Design review: a minibinder against a Nostocales response regulator

The site on this response regulator from Nostocales mixes exposed hydrocarbon with polar groups. Leucine and isoleucine side chains on its helices lie beside loops that offer proline and phenylalanine rings, acidic side chains and backbone hydrogen-bonding groups. A binder has to cover the nonpolar surface without stranding those polar groups away from water.

Target sequence: MKKQNLERPRILIADDEENYRNLLTLILDNQGWKVSQASNGKEAIEKVLSLQPDLLILDYRMPGLTGAQVYRYLQLNGINLPVVLVSSEFELQKLASSLGIVHFLNKPFDIQDLLTMIQSAYDNFLIKQ

Starting binder, 63 residues: MKKKKKFNKSELIKFYYSIKKKAKKVFEEYKKVKKSGKDKKLEKFLKQQYEQYKKQLKYLEEQ

Backbone model:
């Protein structure tokens, strides 16, 4: 049993829509997460590197770098963390499969489904470590 | 130290209207795709998206 779990687990929300980021931040903070935000793909990469979050919520369509490009960058640089891909894209399952991402949700989603997905991604990652 | 935070009304109102705008956009796209009849999978997807937005709007109206 690790004693370091007294620190709040960290989550980064990478999404270009401010209202959405703020809503999720409030919800996740109340669920016990220490929340950070990124408004574009470049900022998402910078904050994964600097903050080392325990989980990334990654929007697919962001200005500059797409979520796919962000994810591939992280993989190519040996940065491994659980990712939940979110998008309003038609056929998101195909996109997620092509990236090797198993946790994904179409926008709009039920908040409870997001919370369940986040917990599953986080727990599965800890087990495989 | 206080750990619980609540939505303030201003943030809820902004989010509500952003969702309402998205719902209208999806509904207009749904009507266009339905009228063409050319892509039944996309039509079903857009209808499902619209219904989920309506569910979110109803939830937010109850807050």

The binder's N-terminal loop and first helix lie along the target's helical stretch from Asn19 to Asn30. Its second helix runs past the target loops that carry Phe90 and Lys107 to Asp110. All structures and effects on binding described here are computational estimates, which only experiments could confirm. Substitutions are always in the binder, and each mutant is made from and compared with the working design, the best one up to that point.

1. Changing lysine 41 to valine is expected to hurt. In the second helix, Lys41 rests against the target's Phe90, whereas the mutant cannot be placed on the target with confidence. Valine may be too short to reach the ring, and its branched side chain suits a helix less well. The starting sequence remains the working design.

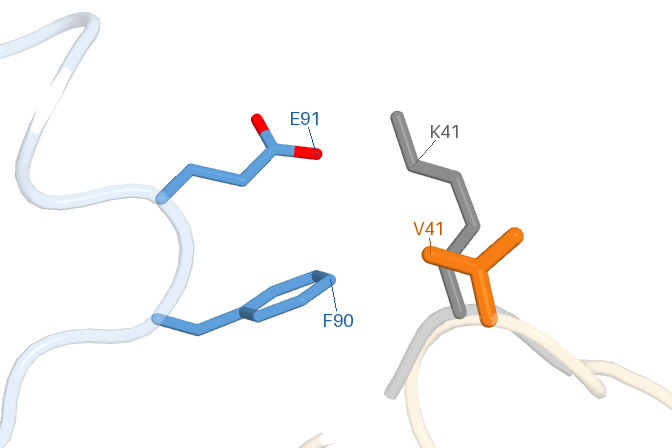
Lysine 41 to valine near target Phe90 and Glu91, with the mutant laid onto the earlier pose; the old side chain is gray, the new one orange and target residues blue. These views use one predicted model apiece and draw its polar contacts as dashes; some don't hold up in repeat predictions, and the text doesn't count them.

2. Glutamine 52 to histidine leaves predicted binding about the same. This second-helix glutamine lies against the target's Pro108 and Phe109. Histidine keeps both, reaches Asp110 and hydrogen bonds to the Pro108 backbone. The pose shifts, however: binder Ser18 gains a hydrogen bond to target Asn19, while binder Lys5 loses its links to Leu26, Asp29 and Asn30. Gains and losses appear to cancel, and Gln52 stays.

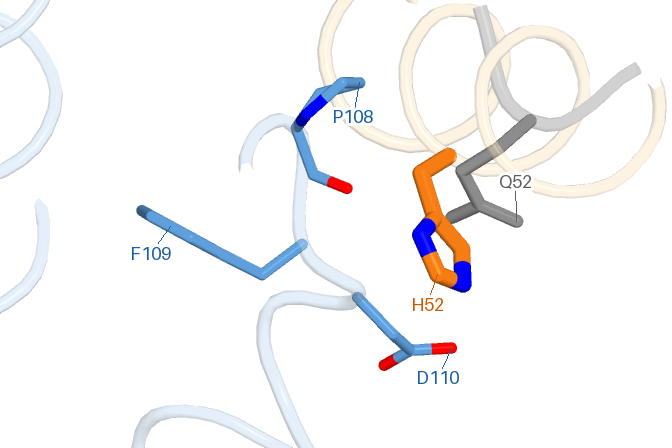
Glutamine 52 to histidine, with target Pro108, Phe109 and Asp110.

3. At the same position, glutamine 52 to aspartate gives a predicted loss, and no reliable pose emerges. Aspartate is shorter than glutamine or histidine and would bring negative charge toward the target's Pro108 and Phe109, close to acidic Asp110. A neutral side chain with more reach probably suits this spot better. The substitution is dropped.

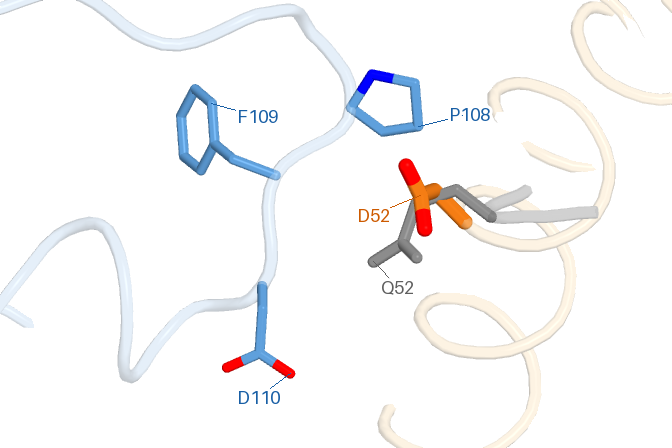
Glutamine 52 to aspartate beside target Pro108, Phe109 and Asp110.

4. The mutant combining phenylalanine 15 to tyrosine with lysine 55 to leucine is expected to be a weaker binder. Phe15, in the first helix, sits on the target's Asn19, Tyr20 and Leu23, and Lys55, in the second, forms a salt bridge with target Asp110. The mutant's placement is uncertain. An added hydroxyl to accommodate or the lost charge pair could each be responsible, and neither substitution is kept.

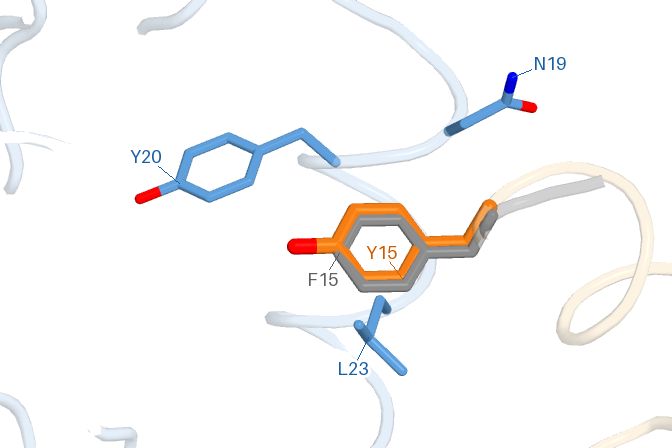
Phenylalanine 15 to tyrosine, with target Asn19, Tyr20 and Leu23.

5. With lysine 3 to leucine and phenylalanine 15 to glycine, the modelled interface deteriorates. Lys3, in the N-terminal loop, only grazes the target's Asn30, and the mutant has no dependable pose. Glycine removes the ring covering target Leu23 and tends to loosen a helix, making it the likelier cause, though the pair does not isolate it. Both are set aside.

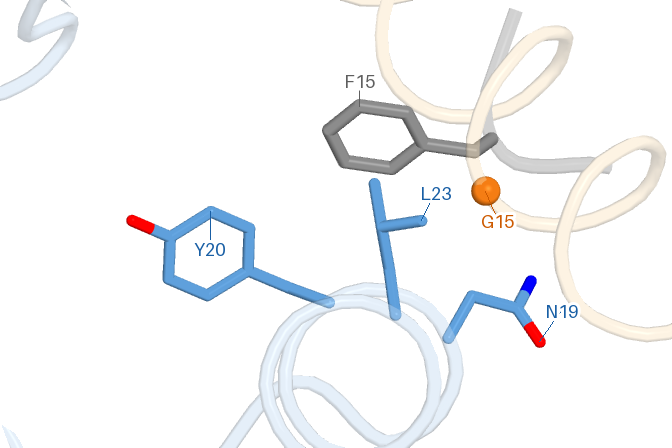
Phenylalanine 15 to glycine, with target Asn19, Tyr20 and Leu23.

6. Tyrosine 53 to lysine is predicted to diminish binding sharply. From the second helix, Tyr53 lies against the target's Pro108, a favorable pairing of an aromatic ring with a proline ring. With lysine, the model finds no convincing arrangement. A flexible, charged chain probably cannot replace that flat surface, particularly next to the target's own Lys107. Tyr53 is retained.

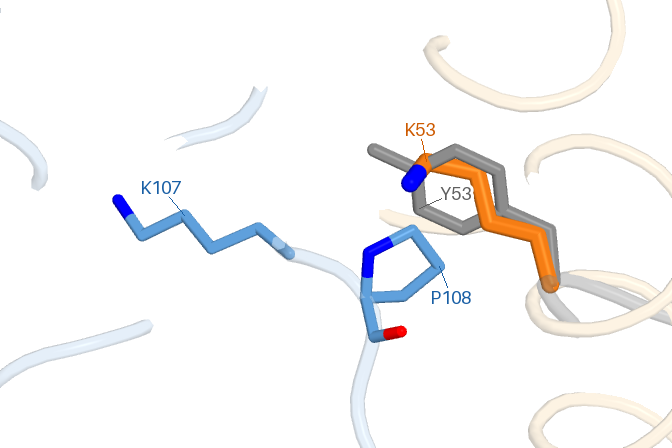
Tyrosine 53 to lysine near target Lys107 and Pro108, with the mutant laid onto the earlier pose.

7. Replacing phenylalanine 45 with tryptophan is expected to hurt. Phe45, also in the second helix, fits against the target's Glu89, Phe90 and Asn106, while the mutant's pose is unresolved. The wider, rigid indole may be hard to accommodate on this partly polar surface. The working design is unchanged.

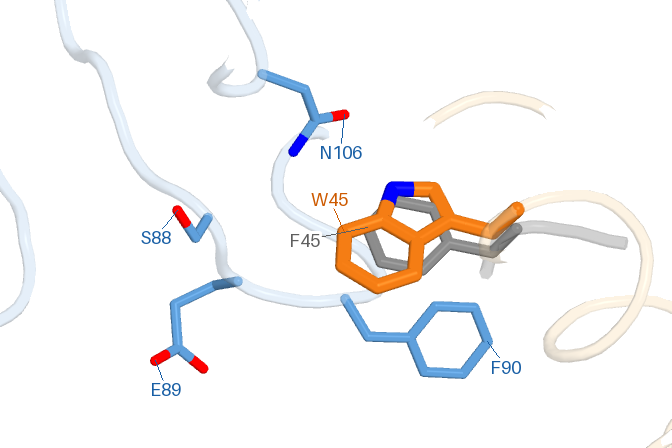
Phenylalanine 45 to tryptophan, with target Ser88, Glu89, Phe90 and Asn106.

8. Pairing tyrosine 53 to lysine with glutamine 56 to isoleucine brings a large predicted loss, with no trustworthy pose. Besides removing the ring from target Pro108, it removes the amide through which binder Gln56 hydrogen bonds to the target's Phe109 backbone. Since Lys53 alone already carries a large predicted penalty, this says little about isoleucine except that it offers no rescue. The pair is discarded.

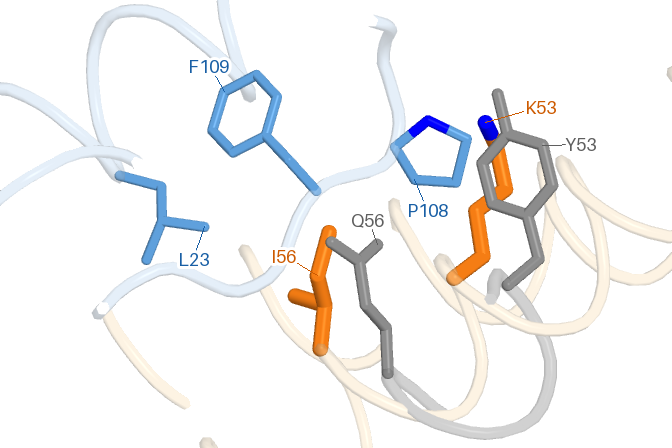
Glutamine 56 to isoleucine and tyrosine 53 to lysine, with target Leu23, Pro108 and Phe109.

9. With phenylalanine 45 to arginine, the modelled interface improves. Arginine keeps the contact with target Phe90 but gives up Glu89 and Asn106. The pose shifts: binder Phe7 trades target Leu23 for Asn30, Phe15 trades Tyr20 for Asn22 and Leu26, and Lys5 leaves Leu26. A flexible chain that can lie along an aromatic ring yet end in a polar group may suit this edge better than phenylalanine or tryptophan, although the repositioning could also contribute. This mutant becomes the working design.

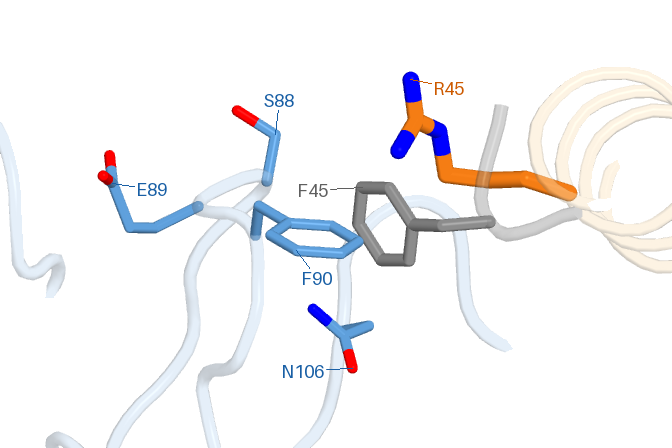
Phenylalanine 45 to arginine, with target Ser88, Glu89, Phe90 and Asn106.

10. Together, phenylalanine 7 to isoleucine and leucine 57 to alanine are expected to make a much weaker binder. Phe7, in the N-terminal loop, covers the target's Leu26, Ile27 and Asn30, while Leu57, in the second helix, has no consistent target contact. The mutant does not dock convincingly. Both side chains shrink, so the cause could lie at the interface or in the binder's own packing. Neither is carried forward.

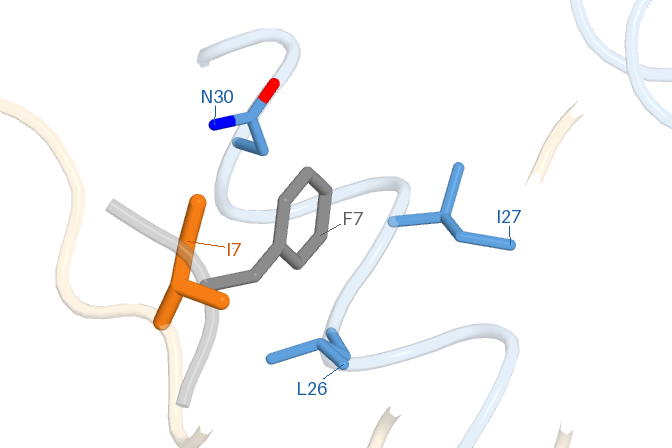
Phenylalanine 7 to isoleucine near target Leu26, Ile27 and Asn30, with the mutant laid onto the earlier pose.

11. Phenylalanine 7 to tyrosine plus phenylalanine 15 to tyrosine is predicted to diminish binding greatly. The contacts do not explain this. Tyr7 still meets target Leu26, Ile27 and Asn30, Tyr15 still meets Asn22, Leu23 and Leu26, and binder Arg45 even gains a hydrogen bond to the target's Ser88 backbone. Hydroxyls may be costly to bury against this largely nonpolar helix face, but neither position can be singled out. Both phenylalanines stay for now.

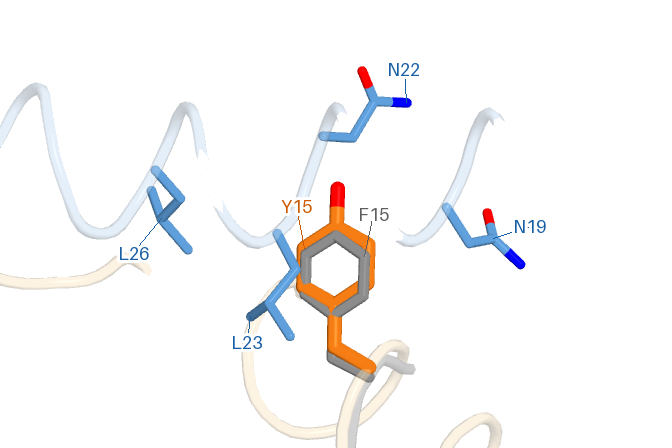
Phenylalanine 15 to tyrosine, with target Asn19, Asn22, Leu23 and Leu26.

12. Lysine 2 to leucine with lysine 5 to arginine yields a predicted gain. Both lie in the N-terminal loop. Where Lys2 only brushed target Gln31, leucine nestles against Pro9, Gln31, Gly32 and Trp33. Arg5 preserves the salt bridge to target Asp29 and the backbone hydrogen bond to Asn30, adds a main-chain-to-main-chain bond with Asn30, and lies against Arg8 despite their like charges. The loop appears better anchored, though the credit cannot be divided. Both substitutions enter the working design.

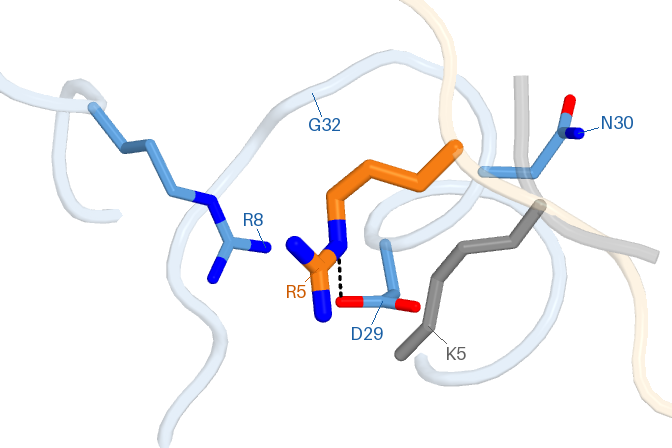
Lysine 5 to arginine, with target Arg8, Asp29, Asn30 and Gly32.

13. On changing lysine 22 to histidine, the modelled interface deteriorates badly. This first-helix lysine paired with target Glu17 in the starting design but has no stable partner in the working design. Histidine just skims target Asn19, and binder Leu2 loses Gln31. Such small changes do not account for the result, although lost positive charge or a less stable helix might contribute. Lys22 is kept.

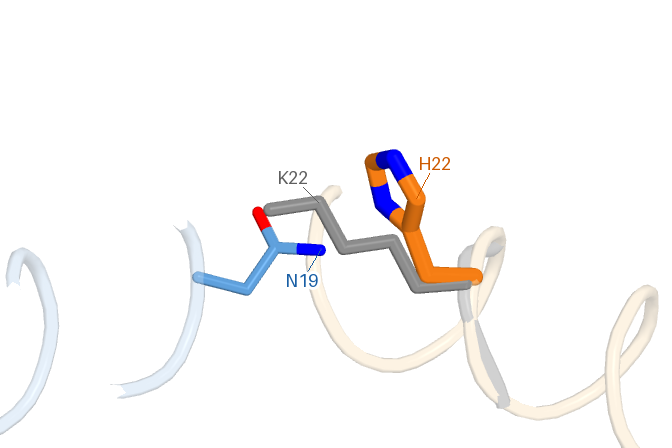
Lysine 22 to histidine near target Asn19, with the old binder laid onto the new pose.

14. Arginine 5 to glutamine is expected to hurt considerably. Glutamine retains a backbone hydrogen bond to target Asn30 but loses the Asp29 salt bridge, the Arg8 contact and the bond between main chains. Binder Leu2 also comes away from target Pro9, Gln31 and Trp33. This suggests that a long, basic residue at position 5 holds the loop where the leucine can settle. Arg5 remains.

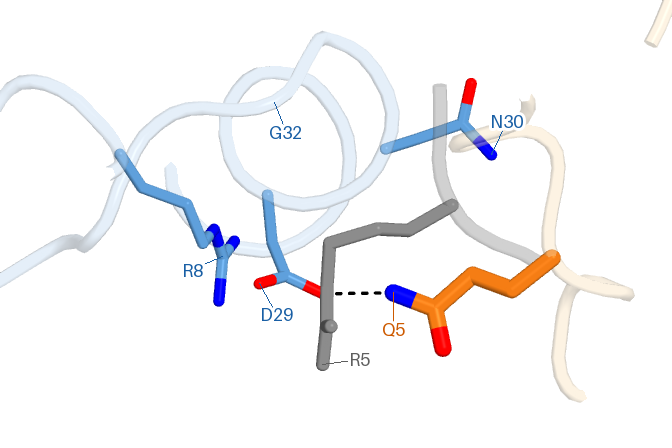
Arginine 5 to glutamine, with target Arg8, Asp29, Asn30 and Gly32.

15. Phenylalanine 7 to isoleucine, combined with glutamine 49 to aspartate, is predicted to boost binding. Ile7 touches target Leu26 and Asn30, as Phe7 does in the working design, and Asp49 in the second helix keeps the glutamine's contact with Pro108. Binder Arg45 gains a hydrogen bond to the target's Ser88 backbone, while Lys4 loses Gln31. Asp49 might orient Arg45, one helical turn away, but neither substitution is isolated. Both join the working design. The contrast with mutant 10 suggests that the trouble there came from Ala57 or the different background.

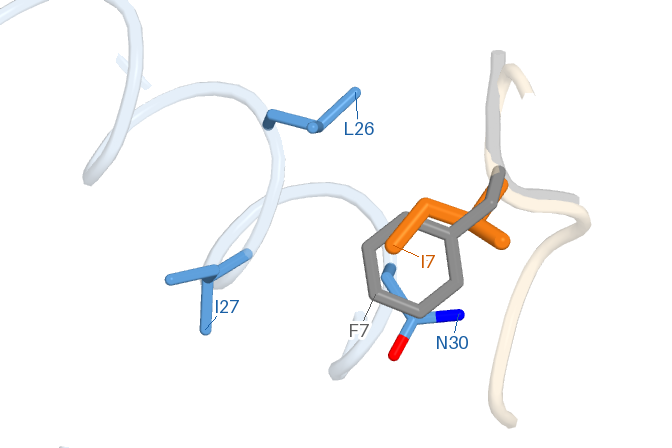
Phenylalanine 7 to isoleucine, with target Leu26, Ile27 and Asn30.

16. Serine 18 to leucine and tyrosine 59 to tryptophan together make little predicted difference. Ser18, in the first helix, has no lasting contact, and leucine hardly reaches target Asn19. In the second helix, Tyr59 covers target Ile27, Ile111 and Leu115, and tryptophan keeps the isoleucines but loses Leu115. Binder Phe15 picks up Asn19 and Lys41 regains Phe90. The extra bulk seems to buy nothing overall, and it is not adopted.

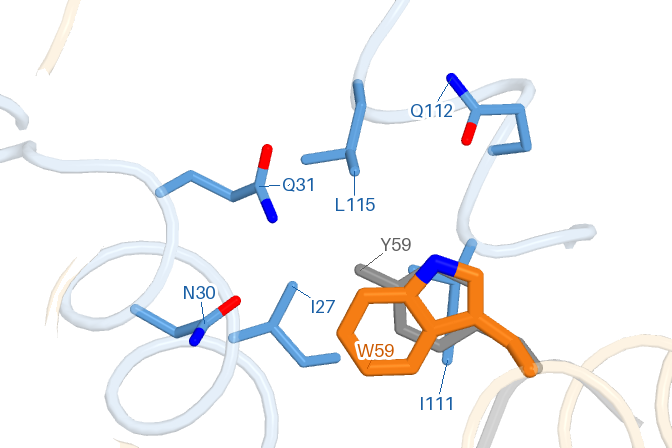
Tyrosine 59 to tryptophan, with target Ile27, Asn30, Gln31, Ile111, Gln112 and Leu115.

17. Asparagine 8 to aspartate is expected to be roughly neutral. Either side chain makes only glancing contact with target Leu26 from the N-terminal loop, so the new charge probably stays in water. Binder Lys41 again meets target Phe90, with no evident benefit. The working design keeps Asn8.

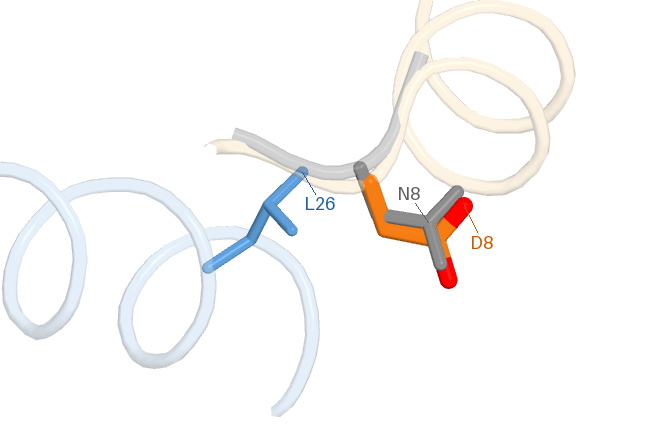
Asparagine 8 to aspartate beside target Leu26.

18. The mutant carrying arginine 5 to glutamate and glutamine 56 to asparagine is expected to be a far weaker binder. Glu5 merely touches target Asn30, without the salt bridge or hydrogen bonds, and the pose shifts as binder Leu2 leaves Pro9, Gly32 and Trp33. Asn56 keeps the hydrogen bond to the target's Phe109 backbone but loses Ile111. New contacts from binder Phe15 to Tyr20 and Lys41 to Phe90 do not compensate. Given mutant 14, charge reversal beside target Asp29 is the likelier cause, though Asn56 may contribute. Neither is kept.

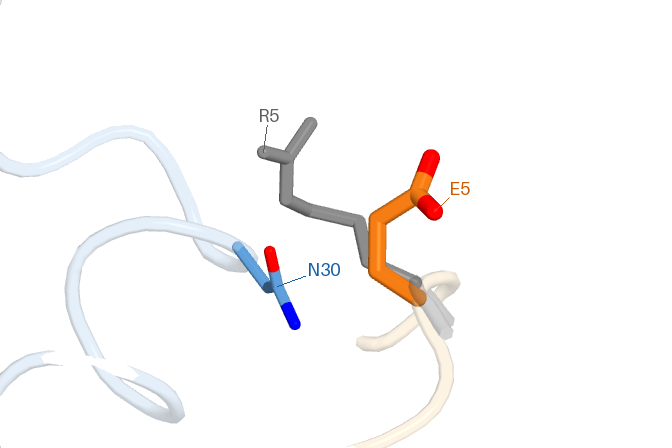
Arginine 5 to glutamate near target Asn30, with the old binder laid onto the new pose.

19. With glutamate 11 to lysine, the modelled interface is essentially unchanged. Both residues lean on target Leu26 from the first helix. The contact probably uses the hydrocarbon part of the side chain, leaving the charge at its tip unimportant. Glu11 stays.

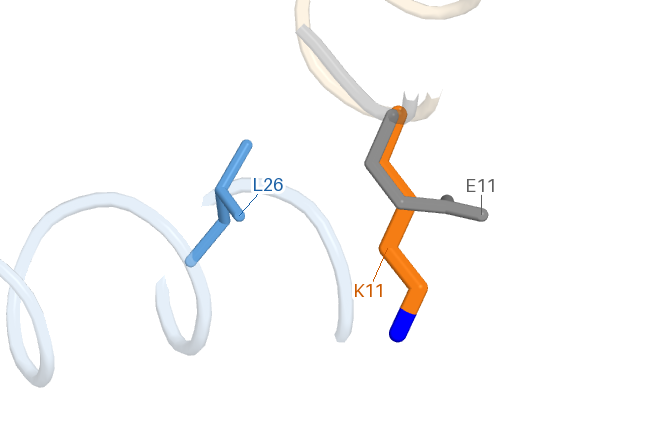
Glutamate 11 to lysine beside target Leu26.

The best design overall is mutant 15, which carries lysine 2 to leucine, lysine 5 to arginine, phenylalanine 7 to isoleucine, phenylalanine 45 to arginine and glutamine 49 to aspartate. It is expected to be a much stronger binder than the starting design, and its interface is modelled with confidence.

Final sequence: MLKKRKINKSELIKFYYSIKKKAKKVFEEYKKVKKSGKDKKLEKRLKQDYEQYKKQLKYLEEQ

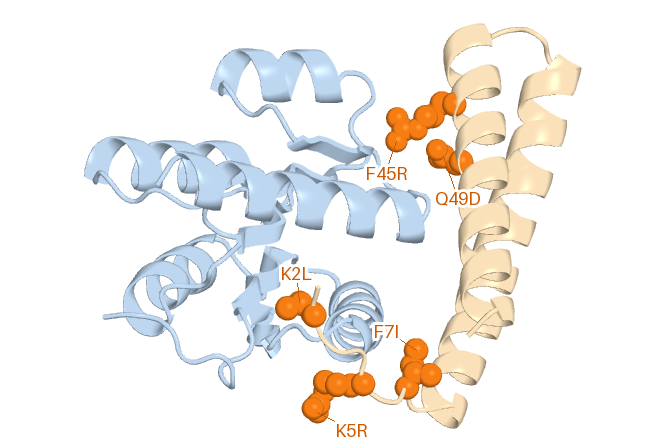
The whole final complex, with the target pale blue, the binder pale orange and side chains that differ from the start as orange spheres.

The predictions favor an anchored N-terminal loop, with a long, basic side chain at binder position 5 pairing with target Asp29 and a leucine at position 2 against Pro9 and Trp33. Along the target's Leu23 and Leu26, they favor nonpolar residues, here Ile7 and Phe15. In the binder's second helix, they favor arginine at 45, which lies on target Phe90 and, in the final model, hydrogen bonds to the Ser88 and Lys107 backbones. Around target Pro108 and Phe109, they favor a ring at 53 and neutral polar side chains at 52 and 56, with aspartate accommodated at 49. Binder Tyr59 and Leu60 complete the cover over target Ile111. Positions 8 and 11 appear tolerant of charge changes.

The predictions argue against glutamine or glutamate at binder position 5, histidine at 22, valine at 41, tryptophan at 45, aspartate at 52 and lysine at 53. They also disfavor tyrosines at 7 and 15 together, and they leave reason for caution about glycine at 15 or alanine at 57, each seen only alongside another substitution.